# Side-chain edits in a minibinder against a stress-response A/B barrel protein

The target was a stress-response A/B barrel domain-containing protein from Actinomycetes, or possibly one domain of it. The site was a largely helical surface and the loop that follows it.

Target sequence: MFRHVVMFTWTEAATEDQKTEVATRLRELPAVIGELRDYVVGADAGINEGNYDFAVVADFDSPEDYLVYRDHPTHRAVIAEFIAPIVASRAAVQYAF

Starting minibinder, 88 residues: GEELLRAVIYEAVRDGIRYPALVVYSGDRVVLPVMVSPPDWRVRVEGKRVIVIDPDGNETEAKPDRKALILTRKEAERLVEKVLRSTI

Backbone model:
């Protein structure tokens, strides 16, 4: 199995509707990207200071299947329309398990 | 007072898949057309028409999907960078 983990912080101008729409649009991806074996997204719970604001955990059978997701036009459209306008920072890690 | 640009996401539909392109305008002038995915496709703007071109030269007209984002030049440059960085 191969796991891709991404975290975002949002800009101060980001509205709650914009943040919610990111989660909604990302949750639609498993229906159109068959390589996603498990896909979980969510906002930070707000318990600790200094955390990122939002996380995506995506599981694949292989790194090659992750590349299909990475380059998939539907995933890229979500990035361009909904994420890029409000994201401040991004961090990521990927690993086999 | 800063110059405001319009950033528009266009999508071409082929075989049920939406192929996004980003076009940034200053007034009526195209500042930058960018094919978002796949990176080996191209985008061409002819007046108000936006055309995506696959590696074999097949053309599909793209339509705007949403309202334009109204951005300063700095914000538009940042948006383009954010859109491109995960295709690299």
């Amino acid at each position: 199995m191969f796991r891709h983990v991404v975290m975002f912080t949002w800009t101060e101008a980001a509205t709650e509707d914009q943040k919610t729409e990111v989660a909604t649009r990302l949750r639609e991806l498993p229906a159109v990207i068959g390589e996603l074996r498990d896909y979980v997204v969510g906002a930070d719970a707000g318990i600790n200071e200094g955390n990122y604001d939002f996380a995506v955990v995506a599981d694949f059978d292989s790194p090659e299947d992750y590349l299909v997701y990475r380059d998939h036009p539907t995933h890229r459209a979500v990035i361009a329309e909904f994420i890029a306008p409000i994201v401040a920072s991004r961090a990521a890690v990927q690993y086999a398990f | 007072g800063e110059e405001l640009l319009r950033a528009v996401i266009y999508e071409a539909v082929r075989d049920g898949i939406r192929y996004p392109a980003l076009v940034v305008y200053s007034g009526d002038r195209v500042v930058l057309p960018v094919m978002v995915s796949p990176p080996d496709w191209r985008v061409r703007v002819e007046g108000k028409r936006v055309i995506v071109i696959d590696p074999d030269g097949n053309e599909t007209e793209a339509k705007p999907d949403r309202k334009a984002l109204i951005l300063t030049r700095k914000e538009a440059e940042r948006l383009v960078e954010k859109v491109l960085r995960s295709t690299i």

In the starting model, the binder lay along the target from D71 to V87. Each variant was built on the running best, initially the starting design, and every edit was in the binder. All structures, and all verdicts on whether binding rose, fell or held, came from computation rather than measurement.

## 1. I17M

In this binder, I17M was predicted to reduce binding. Binder I17, on strand 2, had rested against target P73, whereas the methionine variant could not be placed reliably. A compact, branched side chain may suit the proline ring better than a long, flexible one. I17 stayed.

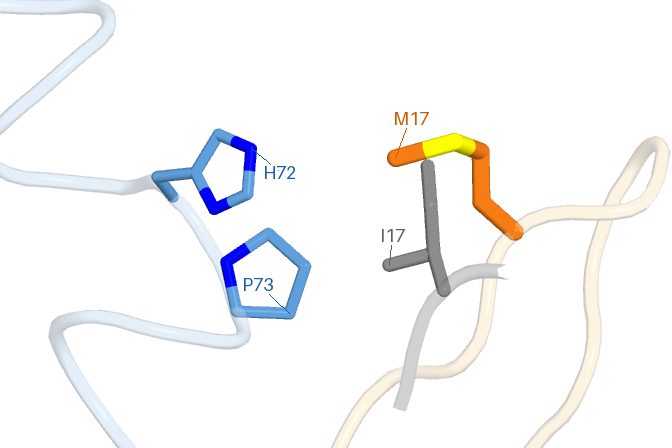
I17M beside target H72 and P73, with the old side chain gray, the new one orange and target residues blue. In every panel, a dashed line is a polar contact in that particular model; the text follows the consensus of the predictions, so the two can differ.

## 2. R66L

With R66L on the binder, predicted affinity decreased relative to the running best. This loop arginine had lain against target E81 and F82, and with leucine the binding mode became uncertain. Leucine keeps a hydrocarbon surface, so the loss may reflect its shorter reach or its lack of positive charge. R66 was kept.

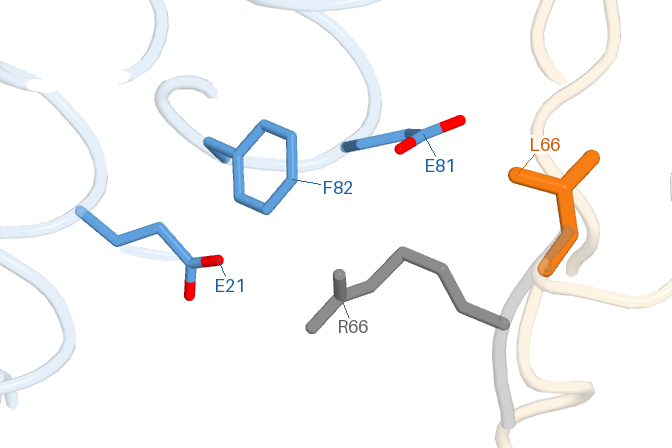
R66L laid onto the earlier design's pose, with target E21, E81 and F82.

## 3. R66E

For R66E, the model expected binding to fall. No dependable arrangement emerged to replace the arginine's contacts with target E81 and F82. Glutamate would probably repel E81, and both substitutions here were consistent with a preference for a long, positive side chain. The edit was dropped.

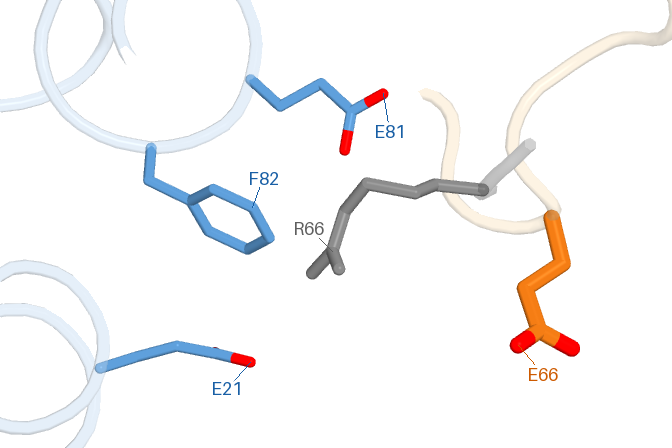
R66E superimposed on the earlier design's pose, near target E21, E81 and F82.

## 4. L84E

L84E made predicted binding essentially no different. On binder helix 1, leucine and glutamate alike only grazed target R76. Elsewhere, binder V36 met target A80, binder I88 met target I79, and the backbone of binder T87 hydrogen-bonded to target R90. Those additions brought no clear benefit, and the edit was not carried forward.

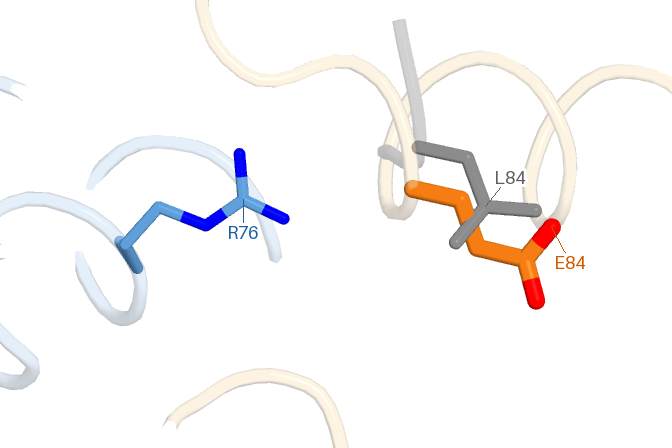
L84E next to target R76.

## 5. L84F

With the running best as the baseline, L84F lowered computed affinity for the target. The leucine had hardly reached target R76, and the variant's placement was unreliable, so the contacts did not explain the loss. Since glutamate was tolerated, the ring's bulk may have been the difficulty. L84 remained.

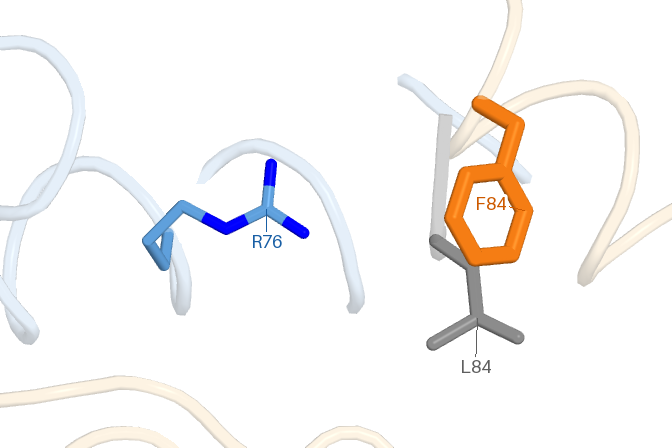
L84F laid onto the earlier design's pose, beside target R76.

## 6. I9R

Against the target, I9R made for a worse predicted binder. Binder I9, on strand 1, had packed against target A80 and E81; the arginine variant had no well-defined binding mode. Although arginine might pair with E81, it probably fitted poorly over the small, nonpolar A80. I9 was retained.

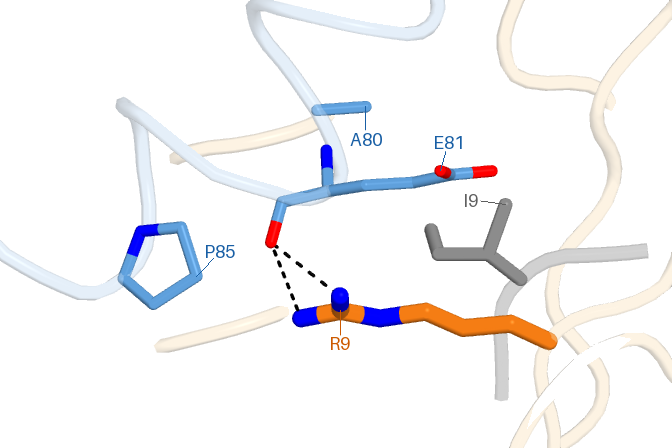
I9R with target A80, E81 and P85.

## 7. V36Y

In this binder, V36Y reduced modelled binding. The loop valine had leaned on target R76, but with tyrosine the complex was too uncertain to read. Aromatic rings can stack on arginine, yet there may have been too little room here. The running best was unchanged.

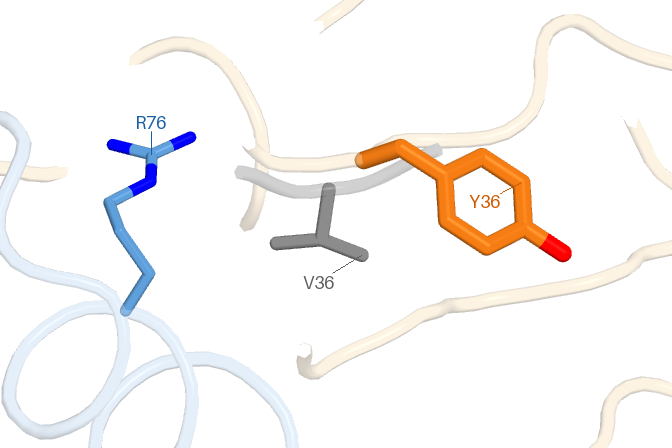
V36Y beside target R76.

## 8. R78P

The R78P variant had lower predicted affinity than the running best. Binder R78 had made no consistent target contact, yet the variant lacked a trustworthy placement. Proline has no backbone amide hydrogen, so it plausibly disturbed helix 1, which presented binder L79, K82 and V83 to the target. R78 stayed.

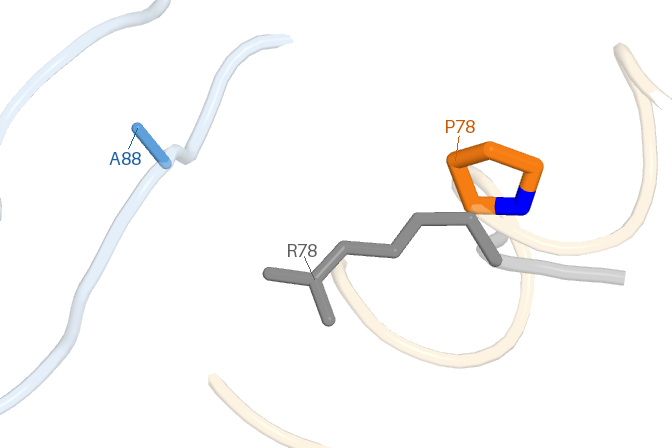
R78P superimposed on the earlier design's pose, with target A88.

## 9. P20F

For P20F, binding was expected to fall. Binder P20, on strand 2, had nestled against target P73, R76 and A77, and the model could not settle the phenylalanine variant on the target. The small, rigid proline probably fitted where a large ring could not, and it was kept.

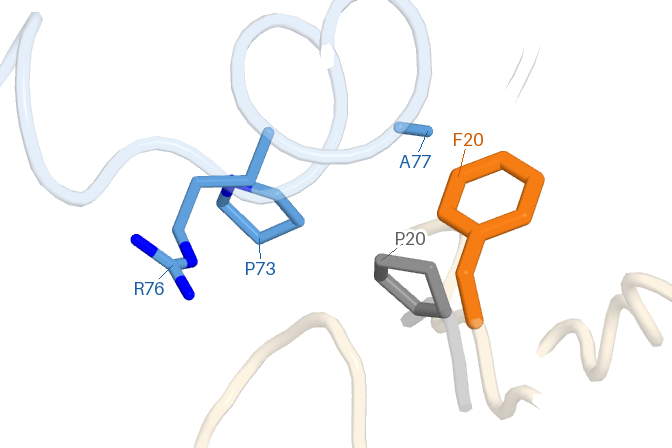
P20F among target P73, R76 and A77.

## 10. E11M

E11M made predicted binding far stronger. On strand 1, binder E11 had held its negative charge close to target E81; methionine instead packed against target A77 and E81. Binder R18 also gained a salt bridge to E81, and binder T87 gained hydrogen bonds to target R90. Exchanging repulsion for nonpolar contact was the likely cause. This variant became the running best.

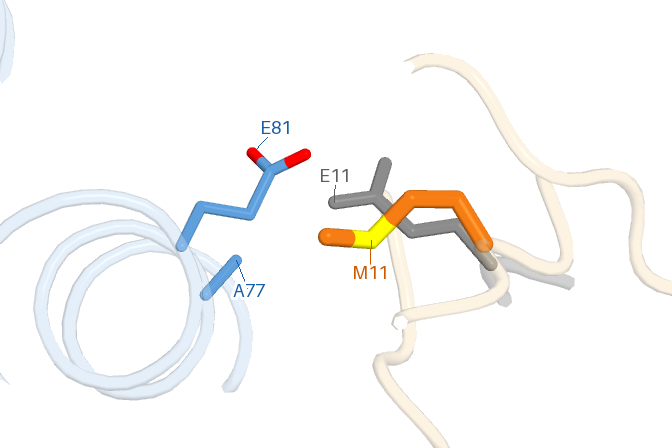
E11M with target A77 and E81.

## 11. I9N

Relative to the new running best, I9N sharply lowered predicted affinity. The isoleucine had covered target A80 and E81, whereas the asparagine variant could not be positioned with confidence. Together with I9R, this suggested that the position needed a hydrophobic side chain. The edit was discarded.

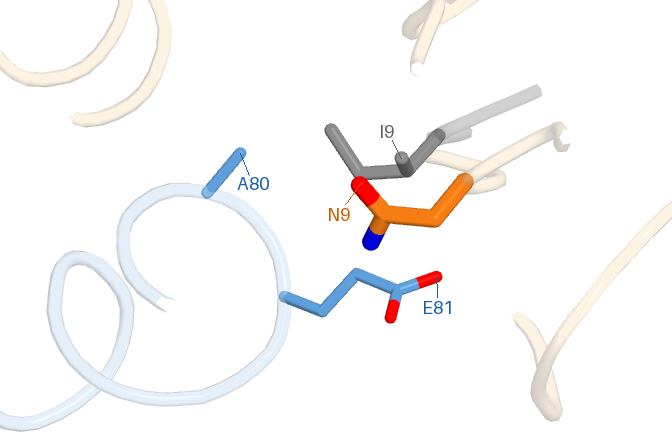
I9N beside target A80 and E81.

## 12. L79V

L79V made for a worse binder in the prediction. From helix 1, binder L79 had reached target A84 and P85, while valine made no lasting contact, presumably because it was too short. New backbone hydrogen bonds from binder R18 to target T74, and contact between binder P38 and target P73, did not compensate. Valine was not adopted.

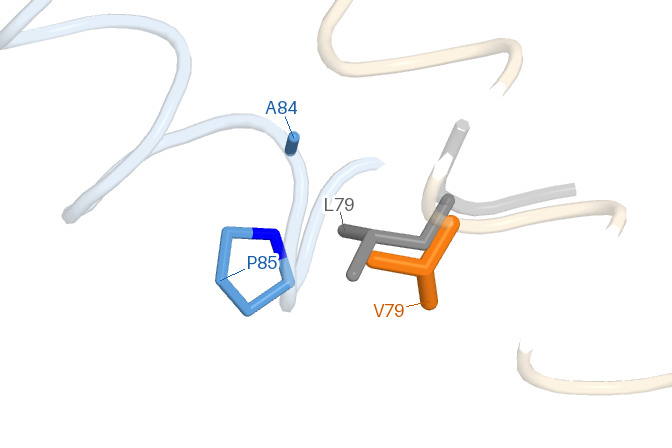
L79V with target A84 and P85.

## 13. L79F

In this binder, L79F boosted predicted binding. Phenylalanine kept the leucine's partners, target A84 and P85, and its broad ring may have covered that nonpolar patch more fully. The gain came despite binder R18 now sitting near the like-charged target R25. L79F was carried forward.

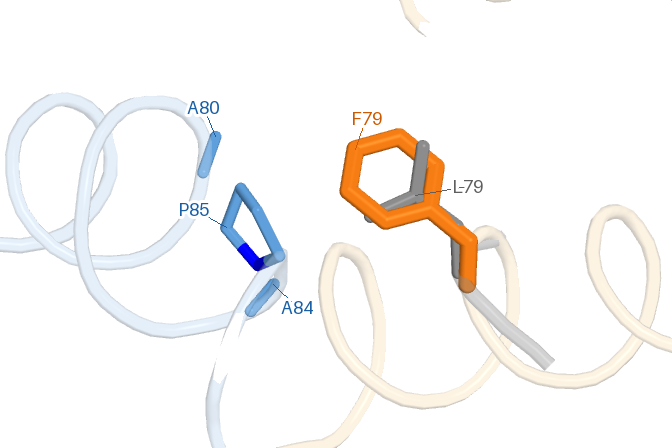
L79F with target A80, A84 and P85.

## 14. S86L

With S86L on the binder, computed affinity increased over the running best. This loop position kept its backbone hydrogen bond to target R76, and leucine added packing against target I79 and R90. The extra hydrocarbon probably buried surface that serine had left open. The edit joined the running best.

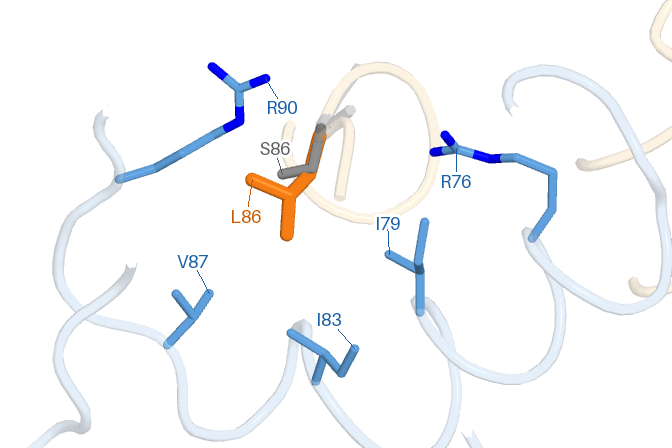
S86L among target R76, I79, I83, V87 and R90.

## 15. M11I

For M11I, the model expected binding to rise. Methionine had touched target A77 and E81, and isoleucine retained only E81. However, binder I17 gained contact with target H72, and the backbone of binder R18 hydrogen-bonded to target T74. Beta-branched residues favor strands, so isoleucine may have helped seat the neighboring strand while keeping position 11 uncharged. It was carried forward.

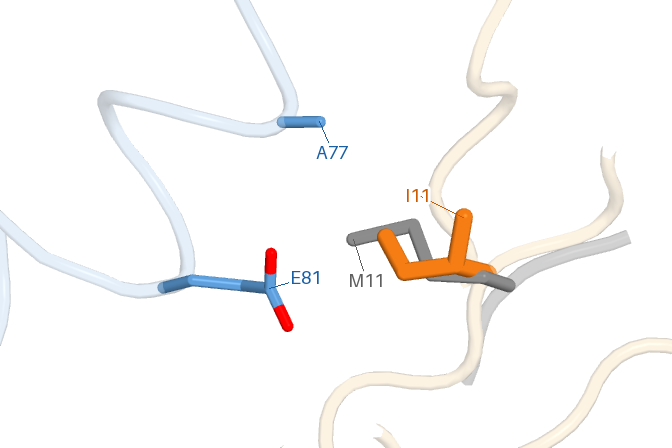
M11I beside target A77 and E81.

## 16. D65G

D65G left modelled binding about the same. The loop aspartate had sat near the like-charged target E81, which glycine scarcely brushed. This repulsion may have mattered less than the one at binder position 11, or added flexibility may have offset its removal. D65 stayed.

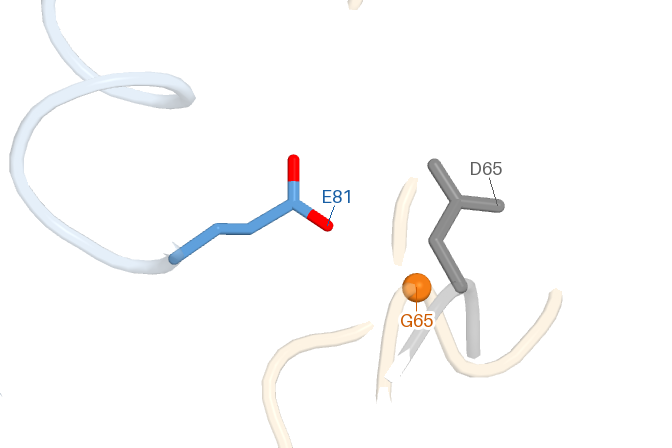
D65G next to target E81.

## 17. K82M

K82M kept predicted affinity near that of the running best. On helix 1, binder K82 had packed against target A84 and V87 and hydrogen-bonded to the V87 backbone. Methionine retained only A84, and the contacts did not explain why that cost so little. The lysine was kept.

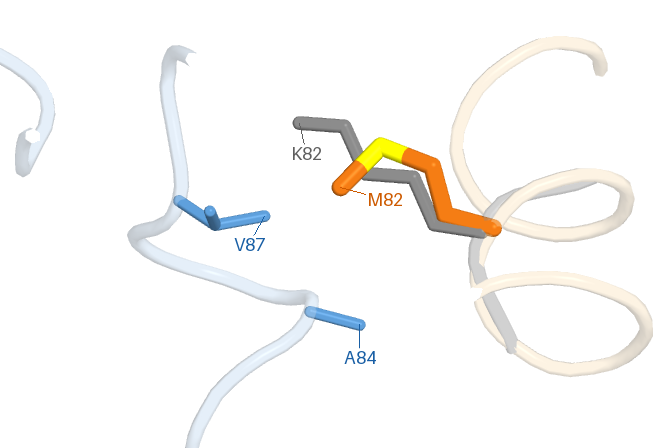
K82M with target A84 and V87.

## 18. F79I

Against the target, F79I made for an essentially unchanged binder in the prediction. Isoleucine only skimmed target A84 and P85, where phenylalanine had packed. Coverage of that patch therefore could not fully explain the results at this position, and an aromatic ring appeared dispensable in this background. F79 was retained.

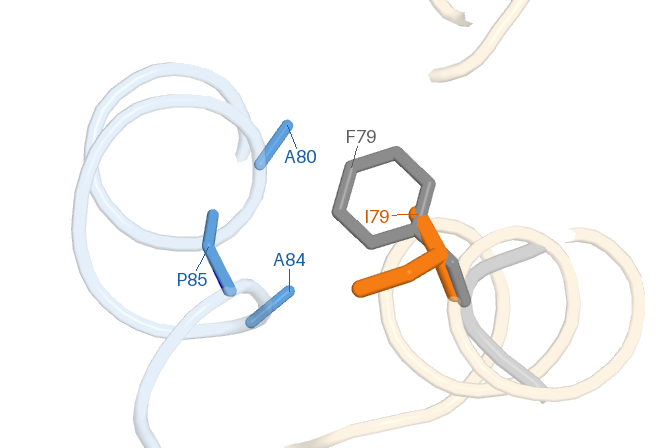
F79I with target A80, A84 and P85.

## The overall best and what the target favors

The overall best was E11I/L79F/S86L, with position 11 reached by way of methionine. It was predicted to bind far better than the start, with a confidently modelled interface.

Final sequence: GEELLRAVIYIAVRDGIRYPALVVYSGDRVVLPVMVSPPDWRVRVEGKRVIVIDPDGNETEAKPDRKALILTRKEAERFVEKVLRLTI

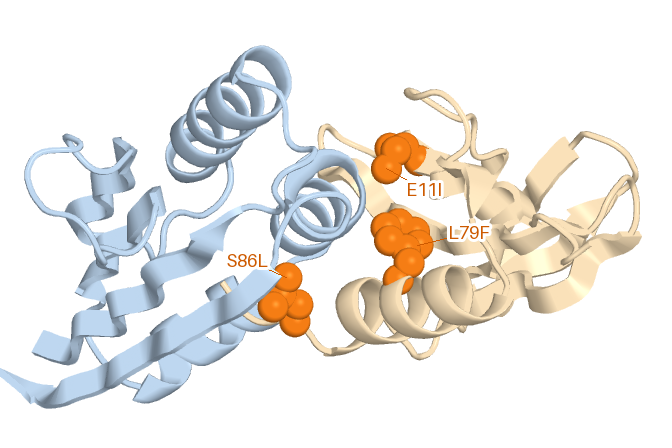
The whole final complex, with the target pale blue, the binder pale orange and the side chains of E11I/L79F/S86L as orange spheres.

The predictions favored hydrophobic side chains at binder positions 9 and 11, facing target A80 and E81, with isoleucine the best tried at both. They favored arginine at binder 66, which in the final model lay against target E81 and F82 and formed a salt bridge with target E21. Binder 79 did well with phenylalanine or isoleucine near target A84 and P85, and binder 86 with leucine against target I79. Around target P73 and R76, the compact binder residues I17, P20 and V36 each outranked the one replacement tried.

The predictions argued against acidic residues at binder 11 or 66, leucine at 66, polar residues at 9, methionine at 17, valine at 79, aromatic bulk at 20, 36 or 84, and proline at 78 in the interface helix.